The target was the bacterial ribonuclease P protein component: MPVLQTRKEFLRVQGHGRKFRGKHLLLLIANGPNRIGLTVSRKVGNAVIRNRVRRRLREILRTHPDLLCSGYDHVVVALPSAAGAEYFTMTEELTCLLERARDWVSHKRSSSD

The starting antibody Fv had this sequence: VH: DVQLQESGPSLVKPSQTLSLTCSVTGDSVSDGPWSWIRKFPGNRLEYMGFVAPDGETYYNPSLKSRISITRDTSKNQYYLDLNSVTTEDTATYYCANFPLAYWGQGTLVTVSA VL: DIVLTQSPATLSVTPGNSVSLSCRASQSVRRQLHWYQQKSHESPRLLIKYARRLHSGIPSRFSGSGSGTDFTLSINSVETEDFGMYFCQQRYQKPQTFGGGTKLEIK

Predicted complex (target, then binder):
Amino acid sequence: MPVLQTRKEFLRVQGHGRKFRGKHLLLLIANGPNRIGLTVSRKVGNAVIRNRVRRRLREILRTHPDLLCSGYDHVVVALPSAAGAEYFTMTEELTCLLERARDWVSHKRSSSD
Amino acid sequence: DVQLQESGPSLVKPSQTLSLTCSVTGDSVSDGPWSWIRKFPGNRLEYMGFVAPDGETYYNPSLKSRISITRDTSKNQYYLDLNSVTTEDTATYYCANFPLAYWGQGTLVTVSA
Amino acid sequence: DIVLTQSPATLSVTPGNSVSLSCRASQSVRRQLHWYQQKSHESPRLLIKYARRLHSGIPSRFSGSGSGTDFTLSINSVETEDFGMYFCQQRYQKPQTFGGGTKLEIK
């Protein structure tokens, strides 16, 4: 999976992207070359806790590539409550957010016809 | 392509521990969640549990305290241990990746005196 | 636990005809409902994911619909290779559960 690498790339998606909010996660998407970014709030915890949450989100995205919106960059933001969430809970929520994003993209494309 | 293959005994005596191995190729057992599922006589499927990338496990409450799922990343294998089996544990056992897109061939385990 | 009730238990059909299989959840699973086929002596095969999405490599005669509690798997123009068991599965709430299955058999 190609990744967002610079602060500028992250800020573009986070500043201009369409937002989908859950309890533990925020998903943002913007037109782009299918790159992925992960941001974990400092309020989630120390570096060890934040890296664990980041690894979980990376693995969820890697195991659900067909839920990503083609032609879009995605940023997933872990909110403070993500620190206590189980792997199953994170997976259920992220896949629901991705489905909402795919519905939005599909509707946008069909309405332009 | 991800491939999974179950191995282990086909006959286990009541009160013993049922131990199975899943050998994985095409992906790493350290990266994604890896599952065990069983199918009882009469076509009933039961999700047994998974092991997540950071070592977190989830077990179906119906099997709590009897089930253990572990992994060996150097062998790229993960394991099922089911303690104190009875004839009601007779089933075909499958390993699978977490989104259940790739399944092993299944192994019939009979619990009989 | 979320109970998935599949109906009918058995469905007899002549090849070429179309069928619909029902899965009803005891509470909402939103779109986190998946469909599997299992033929004799084979492992389950993923057909439909997230209620409506055709899995890669699955023929387009298969389709899924529904959300919430009521879900349908449709097979347009059944072929002889389609006979076997069909299961729905939810991954919305722990424990993940499967339906009891529908046997699709030749009439």

All structures and binding effects here were predicted by computation, and none was measured. Each chain is numbered sequentially; H: and L: mark the antibody's heavy and light chains, and unprefixed residues are the target's.

## Mutant 1

H:D31N/L:Y50S left predicted binding about the same, so the starting design remained the parent sequence. In CDR-H1, H:Asn31 still lay against Glu59, without the aspartate's like charge. In CDR-L2, position L:50 exchanged tyrosine packing on Leu67 for a serine hydrogen bond to Glu99. Gains and losses may have cancelled.

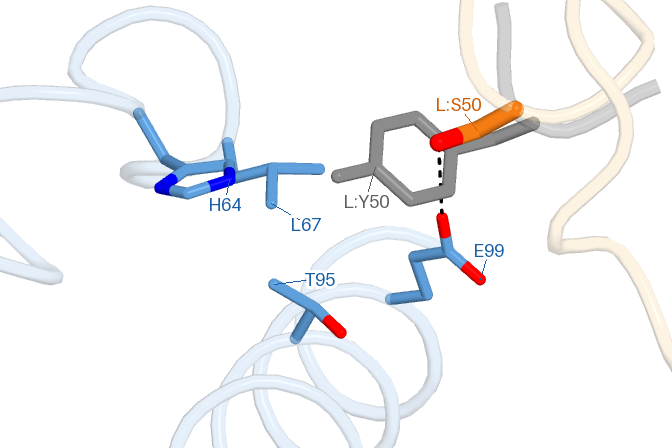
L:Y50S near His64, Leu67, Thr95 and Glu99, with the old side chain gray, the new one orange and target residues blue. Here and below, any dashes link polar atoms that lie close in one sampled model; the description keeps to bonds found in a majority of the models.

## Mutant 2

H:P33I/L:Q96F was predicted to impair binding and was dropped. H:Ile33 reached Phe88 and Thr91 as well as the proline's partner Tyr87, while L:Phe96 kept the glutamine's contact with Phe88. However, the antibody shifted, losing the H:Asp27 salt bridge to Arg62 and the H:Ser30 backbone hydrogen bond to Arg55. The added bulk may have displaced it.

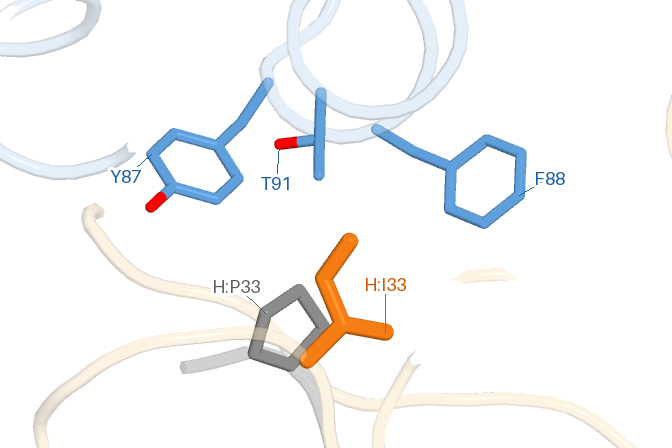
H:P33I beside Tyr87, Phe88 and Thr91, with the old binder superimposed on the new pose.

## Mutant 3

With L:Y50T/L:K94V, predicted binding was much weaker, and the pair was discarded. No reliable binding mode emerged. L:Tyr50 had touched Leu67, while L:Lys94 in CDR-L3 had paired with Glu86 and rested on Phe88. Since serine had been tolerated at L:50, losing the lysine was the likelier cause, though neither edit was tested alone.

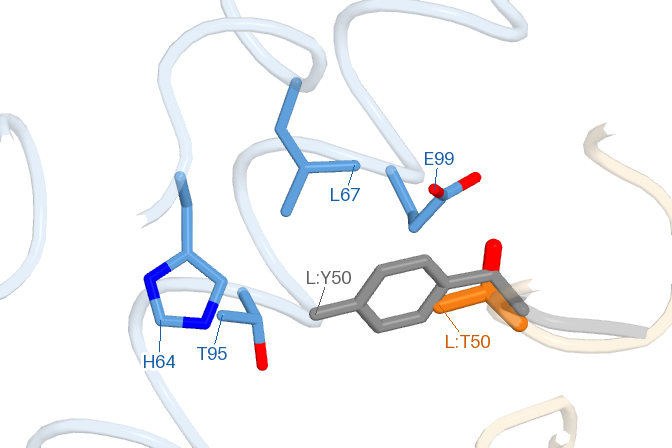
L:Y50T overlaid on the earlier pose, near His64, Leu67, Thr95 and Glu99.

## Mutant 4

The predicted effect of H:A52F/L:Y92F was strongly negative, and the parent sequence stayed. H:Ala52 in CDR-H2 had sat against Tyr87, and L:Tyr92 against Glu92. The mutant could not be placed with confidence, leaving the cause open, but a phenyl ring may not fit where a methyl group already met the target.

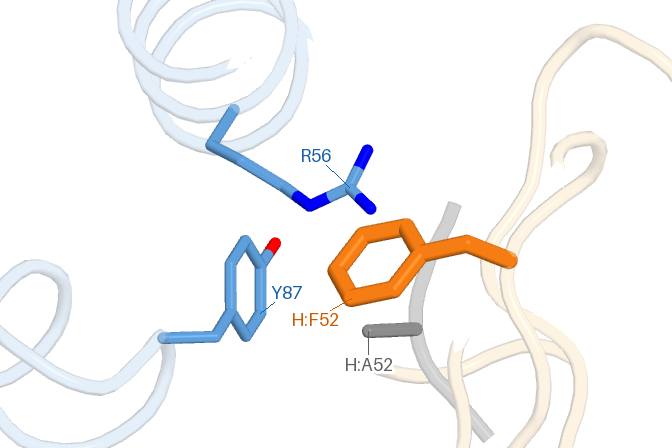
H:A52F with Arg56 and Tyr87.

## Mutant 5

H:P99Q/L:R91S was predicted to improve binding and became the parent sequence. In CDR-H3, H:Pro99 had only grazed Thr63 and His64; glutamine packed against both and hydrogen-bonded to Thr63. Its longer, polar side chain seemed suited to this end of a target helix. L:Ser91 replaced an arginine that had made little contact, and H:Phe98 gained packing on Tyr87. Either edit could have contributed.

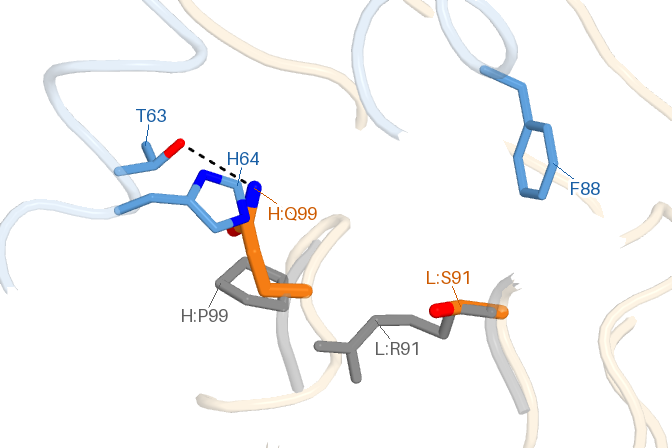
H:P99Q/L:R91S with Thr63, His64 and Phe88.

## Mutant 6

H:G32A/H:P53T made the modelled interaction much weaker and was set aside. H:Gly32 had been at the fringe of Glu59, and H:Pro53 had rested on Tyr87. No dependable pose was found. Glycine permits unusual backbone angles and proline restricts them, so either replacement might have reshaped its loop.

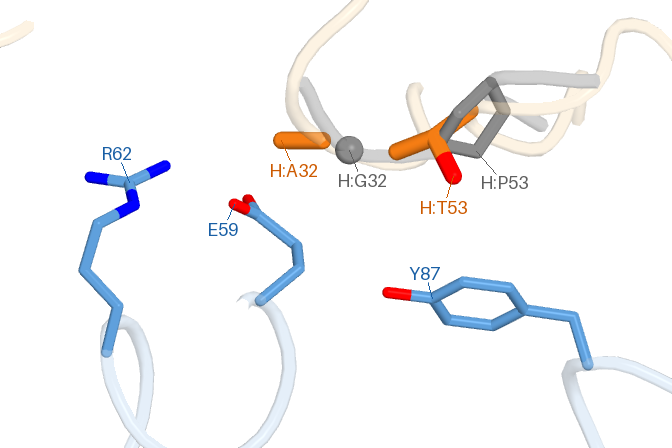
H:G32A/H:P53T overlaid on the earlier pose, near Glu59, Arg62 and Tyr87.

## Mutant 7

L:R31L/L:R52E was inferior by the score and was not kept. In CDR-L1, leucine at L:31 touched Glu99 but could not reproduce the arginine's salt bridge to Asp103. L:Glu52 lost the faint contact that L:Arg52 had made with Asp103. Removing positive charge while adding negative charge probably suited this acidic stretch of helix poorly.

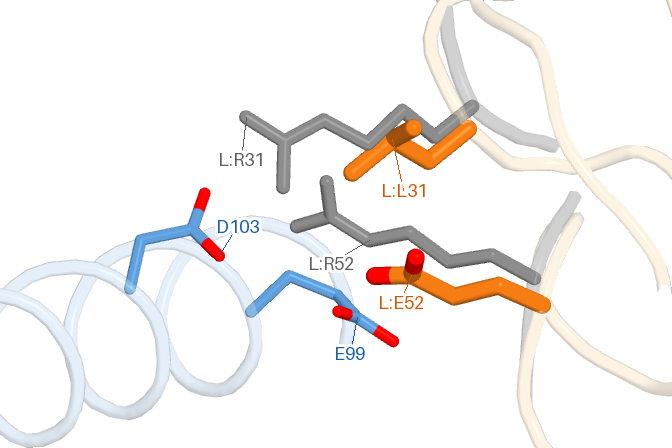
L:R31L/L:R52E near Glu99 and Asp103.

## Mutant 8

Predicted binding was far weaker for H:F50L/L:Y92L, which was rejected. H:Phe50 had packed against Phe88, whereas leucine found no stable partner. L:Leu92 only brushed Phe88, Glu92 and Cys96, where tyrosine had packed on Glu92. H:Phe98 also lost Tyr87, suggesting a looser grip on the target's aromatic pair.

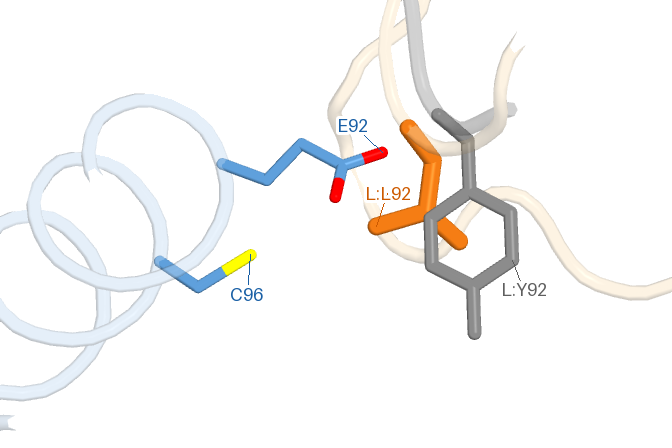
L:Y92L near Glu92 and Cys96.

## Mutant 9

H:D31F/L:Y50R had a positive predicted effect and was carried forward as the parent sequence. H:Phe31 made only slight contact, but removed a negative charge beside Glu59. L:Arg50 gave up the tyrosine's contacts with His64 and Thr95, kept Leu67, and took over the Glu99 salt bridge from L:Arg53. Both edits plausibly improved charge matching, although their shares could not be separated.

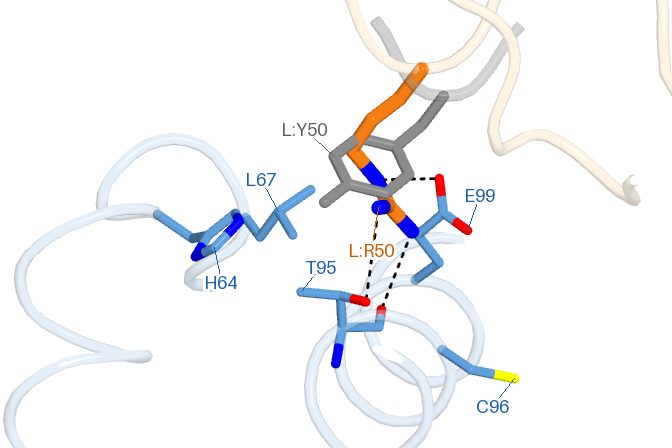
L:Y50R among His64, Leu67, Thr95, Cys96 and Glu99.

## Mutant 10

H:G32Q/L:K94A was predicted to impair binding severely, so the parent sequence was retained. L:Ala94 still touched Phe88 but lacked the lysine's salt bridge to Glu86. H:Gln32 reached Thr63, while H:Gln99 lost its hydrogen bond there and H:Asp54 lost its pairing with Arg55. Both edited positions had featured in earlier losses, so either could have been responsible.

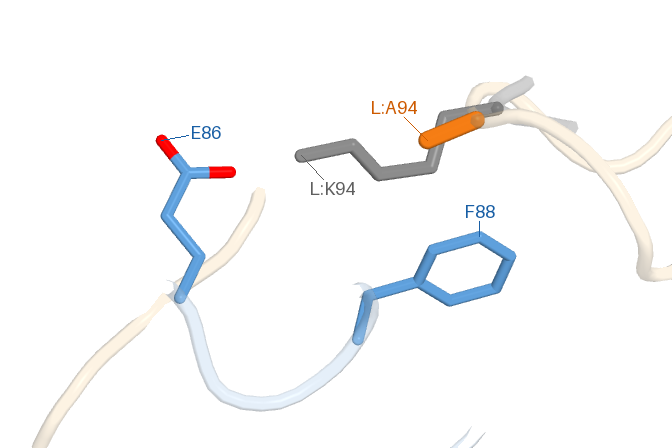
L:K94A beside Glu86 and Phe88.

## Mutant 11

L:Q32K/L:Y92A made no clear difference to predicted binding and was not adopted. Where glutamine had hardly engaged the target, L:Lys32 hydrogen-bonded to Thr95 and the backbone of Glu92. Position L:92 touched Phe88 and Glu92 only lightly, as either tyrosine or alanine. The ring seemed dispensable in this setting, and the new hydrogen bonds brought no net gain.

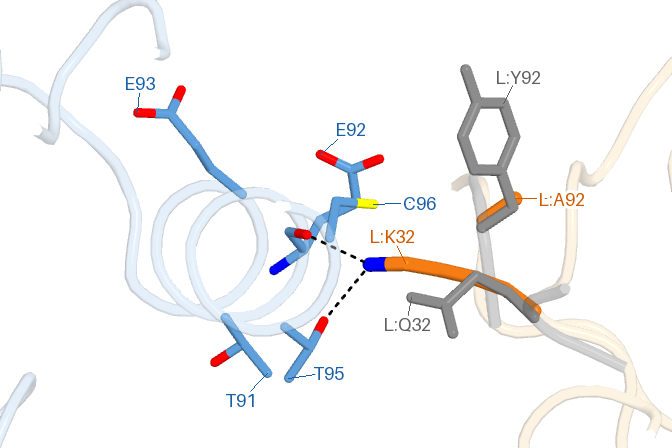
L:Q32K/L:Y92A near Thr91, Glu92, Glu93, Thr95 and Cys96.

## Mutant 12

The modelled interaction became far weaker with H:F98D/L:R30V, and the edits were dropped. H:Phe98 had packed against Tyr87, Phe88 and Thr91; aspartate merely skimmed Thr63 and His64. L:Val30 lost the arginine's contact with Cys96, and the H:Gln99 hydrogen bond to Thr63 also vanished. Replacing a ring with a small charged group at a largely hydrophobic patch was probably costly.

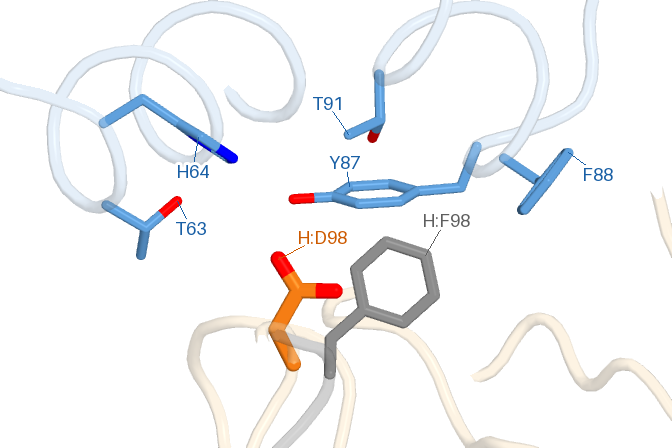
H:F98D with Thr63, His64, Tyr87, Phe88 and Thr91.

## Mutant 13

H:P33A/L:R50Y was level with the parent sequence by the score and did not replace it. H:Ala33 preserved the proline's packing on Tyr87. The restored L:Tyr50 traded the Glu99 salt bridge for a hydrogen bond to His64 and packing on His64 and Thr95, while keeping Leu67. Arginine therefore did not appear essential at L:50, at least alongside H:Ala33.

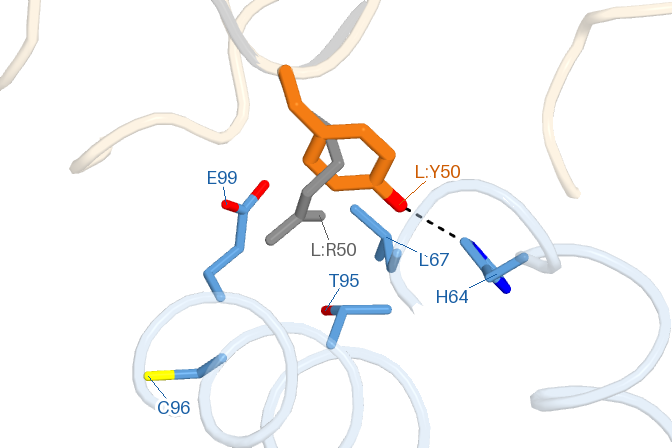
L:R50Y among His64, Leu67, Thr95, Cys96 and Glu99.

## Mutant 14

For L:S91K/L:Q96Y, the predicted effect was sharply negative, and the parent sequence stood. Both CDR-L3 residues had faced Phe88, L:Ser91 loosely and L:Gln96 closely. No trustworthy pose remained to explain the loss. Crowding was possible, since a ring at L:96 had also featured in the weaker mutant 2; length alone at L:91 was less convincing, because the starting design had accommodated arginine.

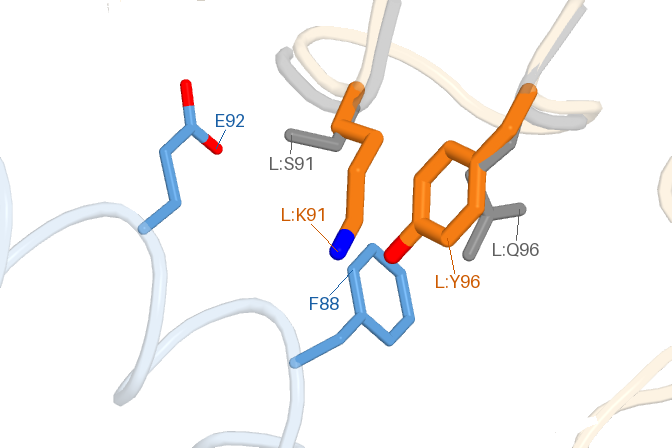
L:S91K/L:Q96Y near Phe88 and Glu92.

## Mutant 15

Predicted binding was essentially unchanged by H:D54G/L:R53M, which was not carried forward. H:Gly54 lost the aspartate's salt bridges to Arg52 and Arg55. L:Met53 packed on Asp66 and Leu67, giving up the arginine's hydrogen bond to the Asp66 backbone but also its like-charge encounter with Arg102. Relief of that repulsion may have offset the losses, or those salt bridges may have contributed little.

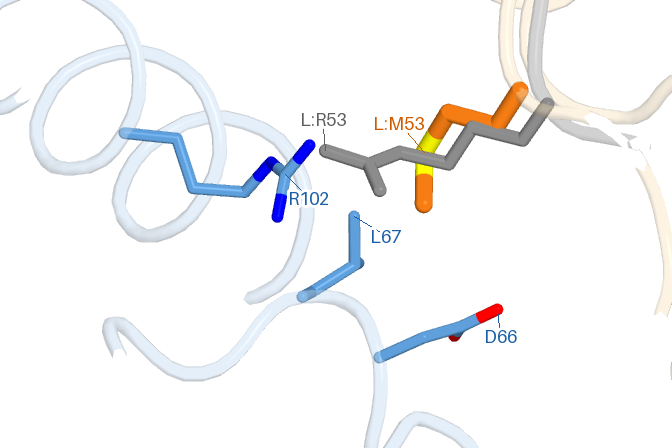
L:R53M beside Asp66, Leu67 and Arg102.

## The resulting design

The best design, from mutant 9, combined H:D31F/H:P99Q/L:Y50R/L:R91S: VH: DVQLQESGPSLVKPSQTLSLTCSVTGDSVSFGPWSWIRKFPGNRLEYMGFVAPDGETYYNPSLKSRISITRDTSKNQYYLDLNSVTTEDTATYYCANFQLAYWGQGTLVTVSA VL: DIVLTQSPATLSVTPGNSVSLSCRASQSVRRQLHWYQQKSHESPRLLIKRARRLHSGIPSRFSGSGSGTDFTLSINSVETEDFGMYFCQQSYQKPQTFGGGTKLEIK

Its predicted binding was much stronger than the starting design's, and its interface was modelled with confidence.

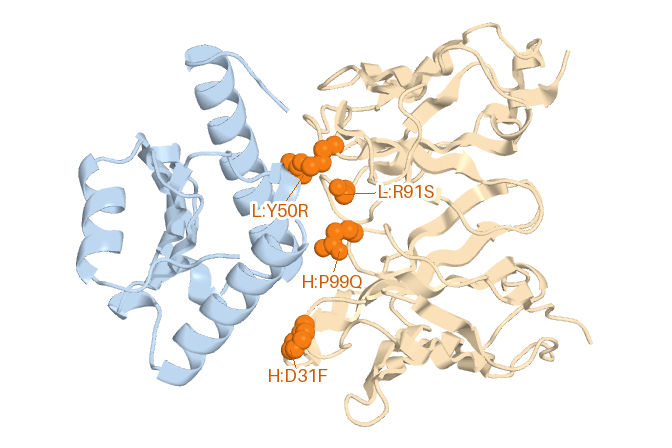
The final complex, with the target pale blue, the binder pale orange and changed side chains as orange spheres.

## What the predictions favored

The predictions favored a close fit around the target's Tyr87, Phe88 and Thr91, with aromatic rings at H:98 and H:50, compact residues at H:33, H:52 and H:53, and glutamine at L:96. Around this core, they favored complementary polar groups: glutamine at H:99 for Thr63, lysine at L:94 for Glu86, and arginine at L:31 for Asp103. The best design also placed an uncharged residue at H:31 beside Glu59, and met the basic Arg52, Arg55, Arg56 and Arg62 with H:Asp54, H:Glu56 and H:Asp27.

Positions L:50, L:53 and H:54 looked more flexible, as did L:92 when changed to alanine alongside L:Lys32. The predictions argued against adding bulk at H:33, H:52 or L:96, replacing H:Gly32, removing the core rings, or stripping positive charge from residues facing Glu86 and Asp103. Because every mutant carried paired edits, these preferences for individual positions remained inferences.